The target is thioredoxin TrxC from Xanthomonadaceae.

Target sequence: MDAATTQLACPHCLAINRVPDARMGDDPVCGRCQQPLFTGLPVALTAANAEALLLKSEQPVIIDAWAGWCGPCRSFAPVFAAACQRLEPQFRFVKLDTEAESQLASQFRIQSLPTLIAWQGSRDGGHEVARSSGALPMPAFMQWIAQSYGLA

Starting minibinder sequence: DDVRYPPTPEERKEFERLYNLLEEAIKKGKFSRSLMFILVKMVQKFRSKKFRKLYQKAMQMRLSQ

The predicted pose of the binder on its target:
């Protein structure tokens, strides 16, 4: 346990950090930019940060794919934000604006909104482990996260 | 290709050490955000019903905060 570390990208400057597992809950800051690695708020997923956040971070990553015209997406946003605040640092929470990031949305094959994607990153690579179509109430969302990662 | 292999003796020893350490902390109510992070990591690593149940117990205690 003492030697165990987790590699993750800083969501602000994308620098790769290695954090002792025992200190993940101690509000770790990025070694390069000094900003918190977890703020309790979802991070925007973009073309500029997707490689770092999805392919170079040893994290479960929960993705909310949305668009501004999508009424159910707007209703779900507070549920997603509340789960983020409650579950960090166990999971990274990111939001994919499918209009601003149409290339990423295409790569994920987003066909309806909202789409929830459970992702598992590693030090070099990552893969999708589950997805769900449609918004979920908080209890169902928490259960879906747990089931996606074998926690329920 | 989700075939699970029997753990090595080293993996079994590490499993038992980690499980006992985390279980003790949870029973004493001395858990933290780092402990929750470690529990998720251990469930993923070992794919163990024992760690899963321990995580679920810890989550119930945390939600009561």
């Amino acid at each position: 346990m003492d030697a165990a570390t987790t590699q993750l990208a800083c969501p602000h400057c994308l620098a790769i950090n290695r954090v002792p597992d025992a200190r993940m809950g101690d509000d770790p800051v990025c070694g390069r930019c000094q900003q918190p690695l977890f703020t309790g708020l979802p991070v925007a997923l973009t073309a500029a940060n997707a490689e770092a956040l999805l392919l170079k971070s040893e994290q479960p990553v929960i993705i909310d794919a949305w668009a501004g015209w999508c009424g159910p997406c707007r209703s779900f946003a507070p549920v997603f934000a509340a789960a983020c605040q409650r579950l960090e640092p166990q999971f990274r929470f990111v939001k994919l604006d499918t209009e601003a990031e149409s290339q990423l949305a295409s790569q994920f094959r987003i066909q309806s909104l909202p789409t929830l994607i459970a992702w598992q990153g590693s030090r070099d690579g990552g893969h999708e482990v589950a997805r769900s179509s449609g918004a979920l109430p908080m209890p169902a969302f928490m259960q879906w996260i747990a089931q996606s990662y074998g926690l329920a | 290709d989700d075939v699970r292999y029997p753990p090595t003796p080293e993996e079994r020893k590490e499993f038992e050490r980690l499980y006992n350490l985390l279980e003790e902390a949870i029973k004493k109510g001395k858990f933290s955000r780092s402990l929750m992070f470690i529990l998720v990591k251990m469930v993923q690593k070992f794919r163990s019903k024992k760690f899963r149940k321990l995580y679920q117990k810890a989550m119930q205690m945390r939600l009561s905060q």

All structures and binding effects described here are computed predictions, not measurements.

The first design carries Tyr5→Pro, in a binder loop where the tyrosine makes no lasting contact with the target. This mutant is predicted to bind more avidly than the starting sequence, and it becomes the working design. Proline makes no lasting contact either, so the interface does not explain the gain, though a stiffer loop might.

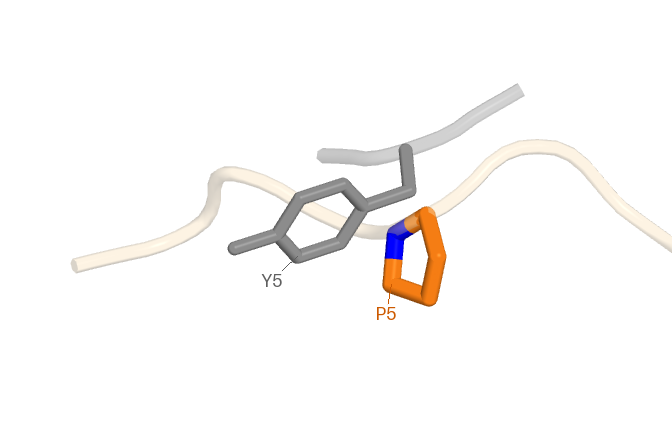
Tyr5→Pro, with no target residue near enough to draw; close-ups show the old side chain in gray, the new one in orange and target residues in blue. The close-ups each come from a single predicted structure, whose polar contacts are dashed; a bond that most other predictions lack is treated as absent in the text.

Val40→Thr alters a residue in the binder's second helix that rests against the target's Gln90 and Leu151. In summary, the prediction is a neutral change, and valine stays. Threonine keeps the Leu151 contact and hydrogen-bonds to Gln90, so its similar shape seems to serve equally well.

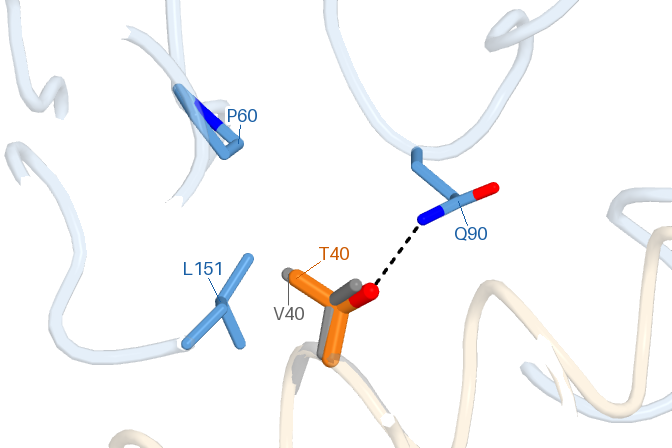
Val40→Thr beside the target's Pro60, Gln90 and Leu151.

Phe37→Asp replaces a ring on the same helix that nestles among the target's Thr6, Asp21, Met24 and Pro89. The variant is expected to fall far short of the working design in binding, and it is dropped. No reliable bound arrangement emerges. Aspartate probably leaves the site unfilled while bringing a negative charge close to the target's Asp21.

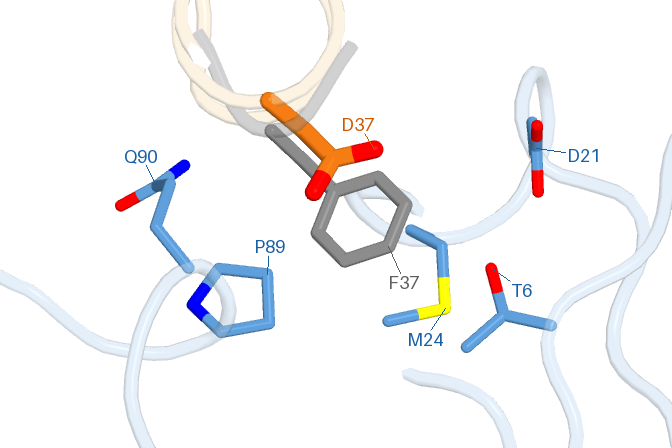
Phe37→Asp with the target's Thr6, Asp21, Met24, Pro89 and Gln90.

Arg33→Lys sits near the start of the binder's second helix. The arginine forms a salt bridge with the target's Asp27, hydrogen-bonds to the Gly25 backbone and lies against Gly25 and Pro89. Predicted binding is preserved, and arginine stays. Lysine keeps the packing but neither polar interaction, which suggests that those bonds add little.

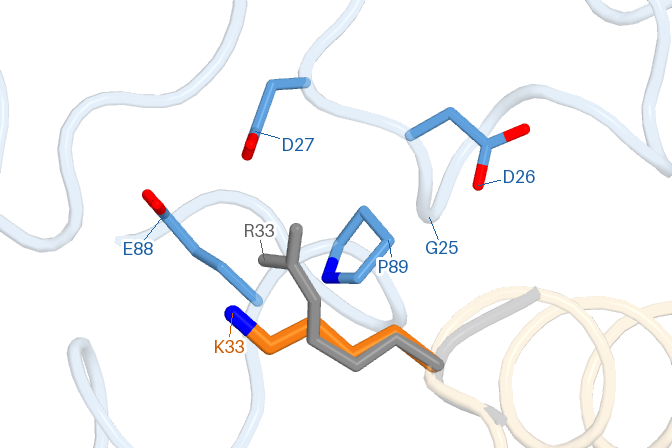
Arg33→Lys by the target's Gly25, Asp27 and Pro89.

Glu11→Asp shortens a side chain in the binder's first helix that has no persistent target contact. The computed verdict is neutral for binding, and the substitution is not kept. Aspartate retains the charge and likewise stays clear of the interface.

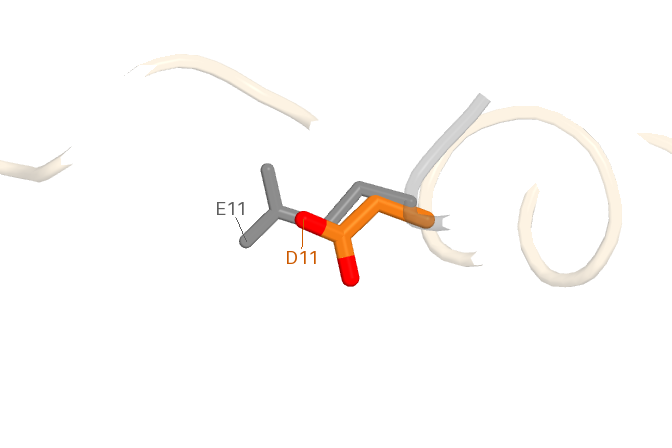
Glu11→Asp, with no target residue close enough to show.

Val40→Ile enlarges the binder side chain that meets the target's Gln90 and Leu151. Per the model, it probably impairs recognition of the target, so valine stays. Isoleucine additionally reaches Phe91, but the binder's Phe37 trades contact with Pro89 for Gln90, and its Tyr55 loses a hydrogen bond to Gln90. The extra bulk may push neighboring groups into a poorer fit.

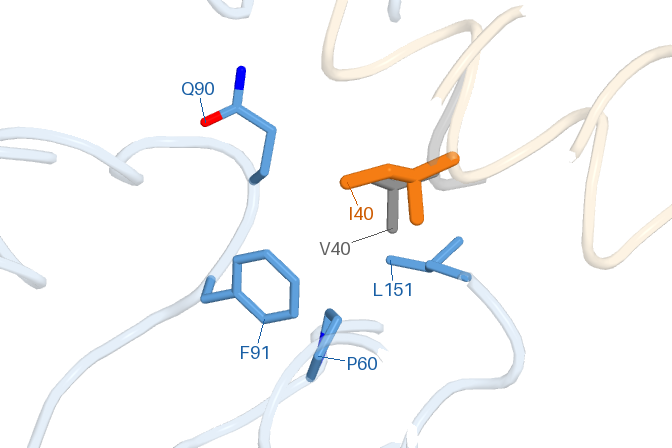
Val40→Ile among the target's Pro60, Gln90, Phe91 and Leu151.

The next design combines Val40→Thr, Val43→Ala and Gln44→Met in the second helix with Arg47→Gln in the following loop. Beforehand, Val40 touches the target's Gln90 and Leu151, Val43 touches Leu151, Gln44 hydrogen-bonds to Gln120, and Arg47 has no regular partner. By prediction, this mutant should bind more avidly than the working design, and all four substitutions are carried forward.

Thr40 now meets the target's Gln90 and Phe91, while Ala43 only grazes Leu151. Met44 lies against Pro60, Tyr149 and Leu151, and Gln47 contacts Gly150 and hydrogen-bonds to the Tyr149 backbone. Elsewhere in the binder, Phe37 gains contact with Gln90, while Met36 loses its packing there and Tyr55 its hydrogen bond. Covering a nonpolar patch and engaging the nearby backbone plausibly helps. Val40→Thr was neutral alone, however, and the other three are not separated, so no single substitution earns the credit.

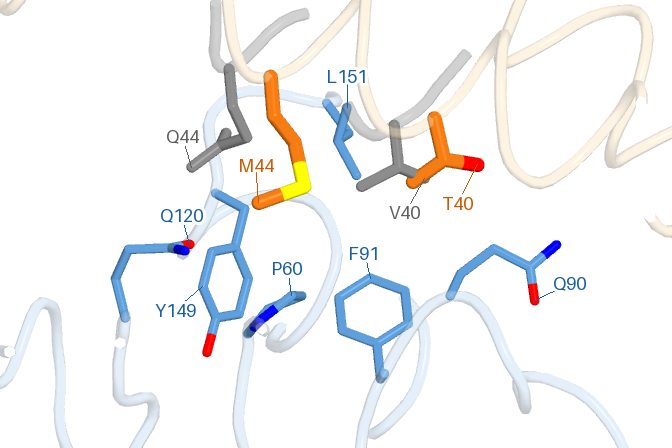
Gln44→Met and Val40→Thr with the target's Pro60, Gln90, Phe91, Gln120, Tyr149 and Leu151.

Arg33→Lys is tried in this new background, where the arginine touches the target's Gly25 and pairs with Asp27. The predicted result is a neutral change, and arginine is retained. Lysine keeps only the Gly25 contact, again implying that the salt bridge is dispensable.

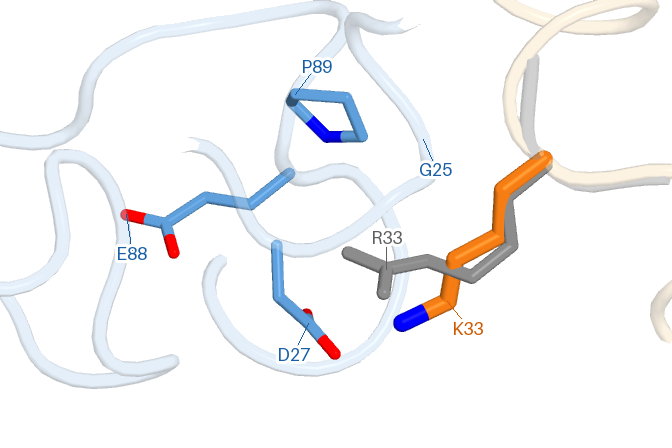
Arg33→Lys near the target's Gly25, Asp27, Glu88 and Pro89.

Lys13→Glu reverses a charge in the binder's first helix, at a position without stable target contacts. The variant is expected to equal the working design in binding, and it is not adopted. Glutamate finds no partner on the target either, so the charge here appears to matter little.

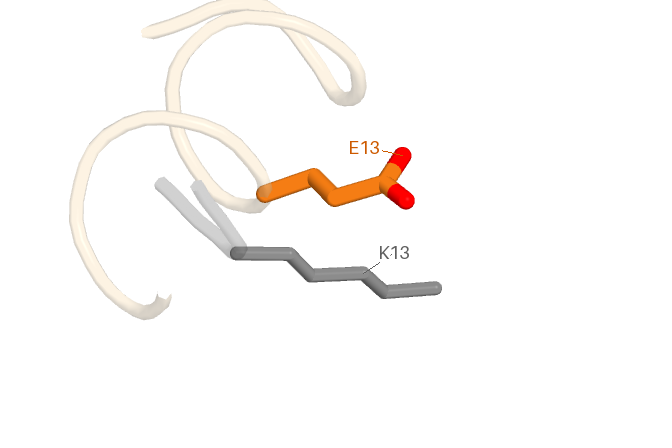
Lys13→Glu, with no target residue in drawing range.

Met36→Pro changes a residue early in the binder's second helix that only brushes the target's Gln90. Predicted binding is diminished, and methionine stays. Proline brushes Gln90 too, and the binder's Ser34 gains a hydrogen bond to the target's Met24 backbone. Because proline lacks a backbone NH, the likely cost is distortion of the helix that presents Phe37.

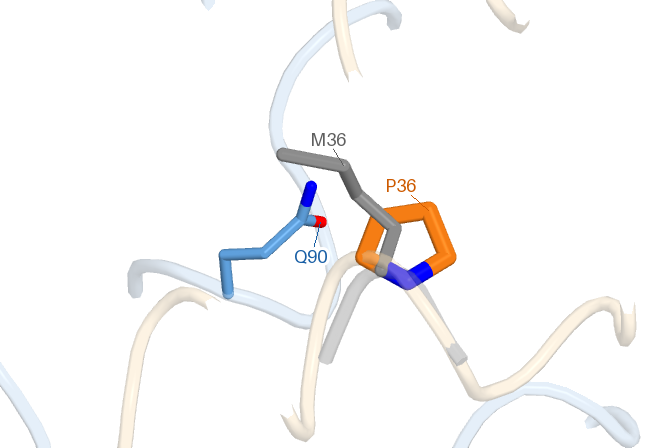
Met36→Pro next to the target's Gln90.

Ala43→Ser adds a hydroxyl to a second-helix residue of the binder that just reaches the target's Leu151. The computed verdict is neutral for binding, so alanine remains. Serine makes the same glancing contact, suggesting that either small side chain suits this spot.

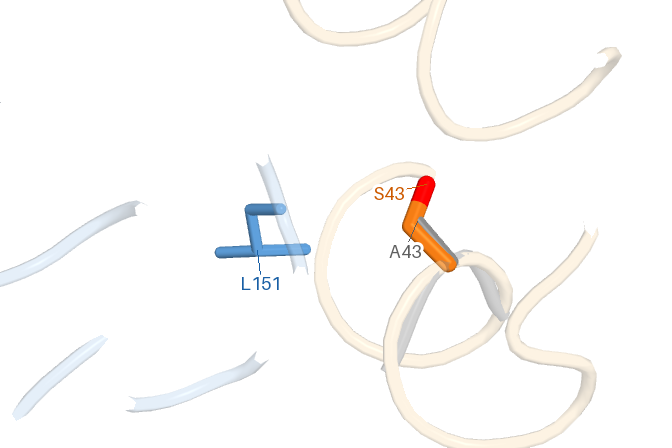
Ala43→Ser beside the target's Leu151.

Another design joins Arg33→Glu, Ser34→Asp and Phe37→Trp in the second helix with Arg52→Ala in the third. Arg33 touches the target's Gly25 and pairs with Asp27, while Ser34 touches Ala22 and hydrogen-bonds to the Ala22 and Gly25 backbones. Phe37 sits among Thr6, Asp21, Met24, Pro89 and Gln90. Arg52 lies along Gly150, Leu151 and Ala152, bonding to the Gly150 backbone. Per the model, the set probably impairs recognition of the target, and it is discarded.

Glu33 keeps only the Gly25 contact. Asp34 touches Ala22 and Arg23 and bonds to the Met24 and Gly25 backbones. Trp37 adds hydrogen bonds to Thr6 and Asp21 but leaves Pro89, and Ala52 reaches only Leu151. The binder's Met59 and Arg62 gain contacts, while its Thr40, Lys41 and Gln47 lose some. Placing acids near the target's acidic loop, enlarging the ring or uncovering the target's tail could each be responsible.

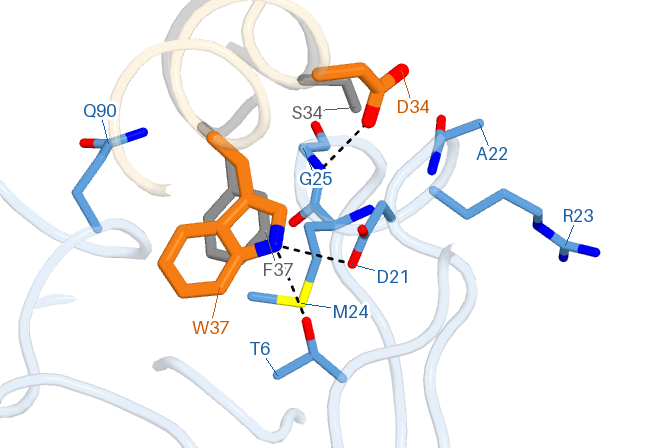
Phe37→Trp and Ser34→Asp with the target's Thr6, Asp21, Ala22, Arg23, Met24, Gly25 and Gln90.

Arg4→Ala in the binder's opening loop comes together with Phe37→Tyr in the second helix and Arg62→Lys and Leu63→Met in the third. Neither arginine holds a lasting contact, Phe37 occupies its usual site, and Leu63 skims the target's Arg86. This mutant is predicted to bind just as the working design does, and none of the substitutions is kept.

Tyr37 retains all of phenylalanine's contacts and hydrogen-bonds to the target's Thr6. Lys62 bonds to the Arg86 backbone and Met63 rests against Arg86, while Ala4 stays clear and Gln47 loses its contact with Gly150. Tyrosine seems to fit the site, although gains and losses within the set could cancel.

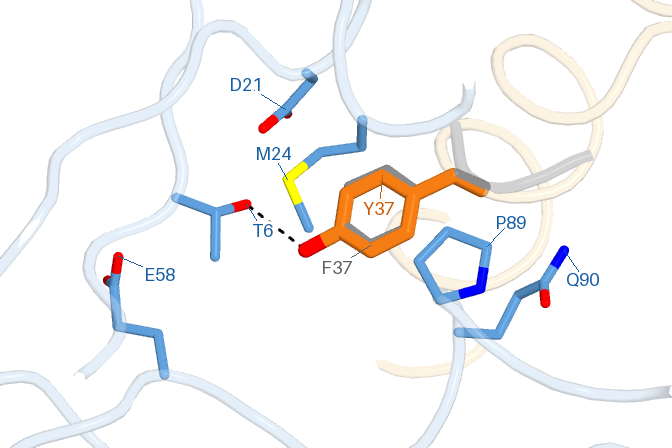
Phe37→Tyr among the target's Thr6, Asp21, Met24, Pro89 and Gln90.

Arg62→Val removes a charge near the end of the binder's third helix, where the arginine has no consistent partner. In summary, the prediction is a neutral change, and arginine stays. Valine also finds no partner, though the binder's Met59 gains contact with the target's Leu87. The position appears peripheral.

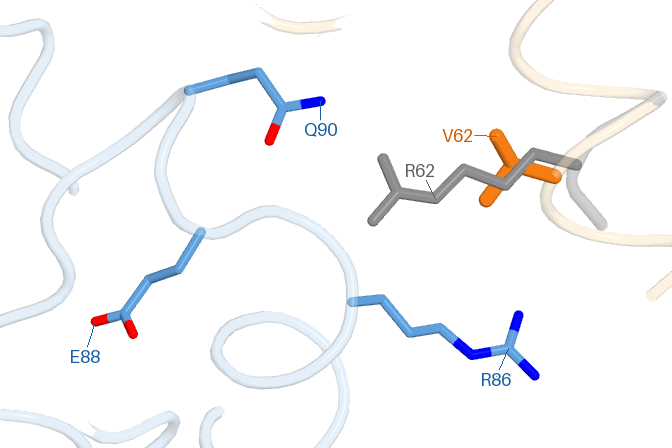
Arg62→Val near the target's Arg86, Glu88 and Gln90.

Leu35→Asp puts an acid near the start of the binder's second helix, replacing a leucine with no sustained target contact. The variant is expected to surpass the working design in binding, and it takes its place. Aspartate does not engage the target either, so contacts offer no explanation. A negative charge near a helix's N-terminus often stabilizes it, which may apply here.

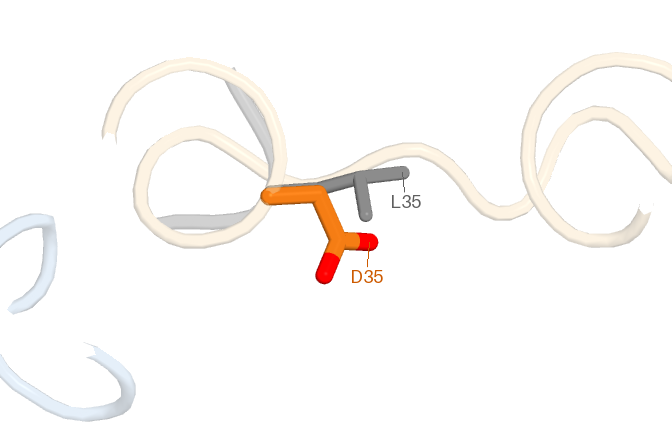
Leu35→Asp, with no target residue near enough to appear.

Arg33→Lys returns with Asp35 in place. Here the arginine lies against the target's Gly25, bonds to its backbone and forms the Asp27 salt bridge. Predicted binding is preserved, and arginine is kept. Lysine holds only the Gly25 packing, so the polar bonds again seem optional.

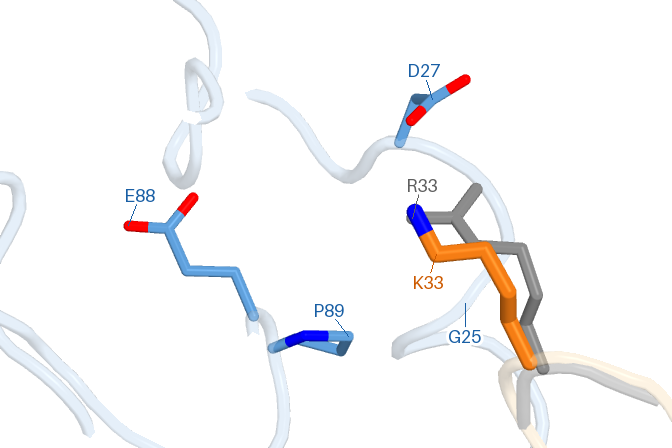
Arg33→Lys with the target's Gly25, Asp27, Glu88 and Pro89.

Met36→Pro is also tested beside Asp35, with the methionine still only grazing the target's Gln90. The computed verdict is strongly destabilizing for binding, and methionine stays. Proline grazes Gln90 just as lightly, so the cause probably lies in the helix backbone, though the contacts do not show why the penalty is larger here.

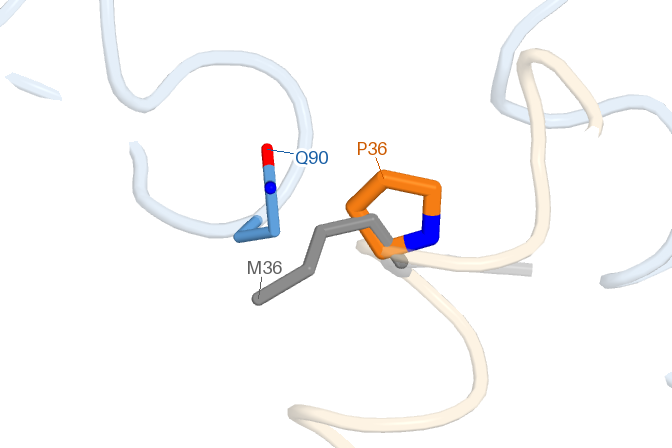
Met36→Pro alongside the target's Gln90.

The best design overall carries Tyr5→Pro, Leu35→Asp, Val40→Thr, Val43→Ala, Gln44→Met and Arg47→Gln. It is predicted to bind far better than the starting sequence, with a confidently modelled interface.

Final sequence: DDVRPPPTPEERKEFERLYNLLEEAIKKGKFSRSDMFILTKMAMKFQSKKFRKLYQKAMQMRLSQ

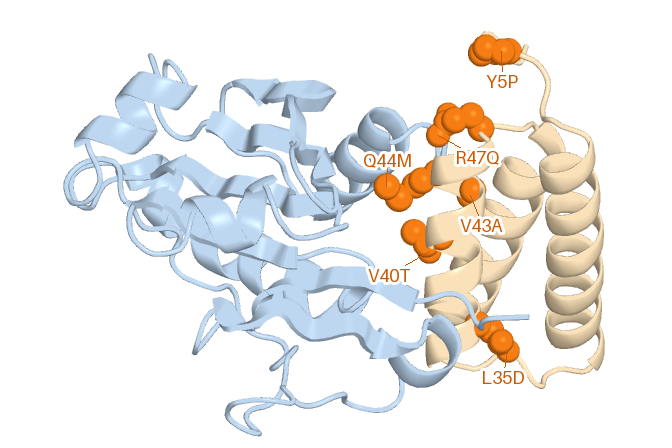
The final complex, with the target in pale blue, the binder in pale orange and the side chains that differ from the start as orange spheres.

Against this target, the predictions favor an interface built on the binder's second helix. Position 37 needs a ring, phenylalanine or apparently tyrosine, among the target's Thr6, Asp21, Met24, Pro89 and Gln90. Position 40 prefers compact valine or threonine beside Gln90, and position 43 accepts alanine or serine. Met44 on the target's Pro60, Tyr149 and Leu151 and Gln47 at the Tyr149 backbone are favored as part of a set. Arginine and lysine serve equally at position 33.

The binder's Ser34, Ile38 and Lys41 contact the target around Asp21 and Ala22, and its Arg52 and Tyr55 cover Leu151, but none is tested alone. Away from the interface, the predictions favor Pro5 and Asp35. They argue against aspartate at 37, isoleucine at 40, proline at 36, and the combination of acids at 33 and 34 with Trp37 and Ala52.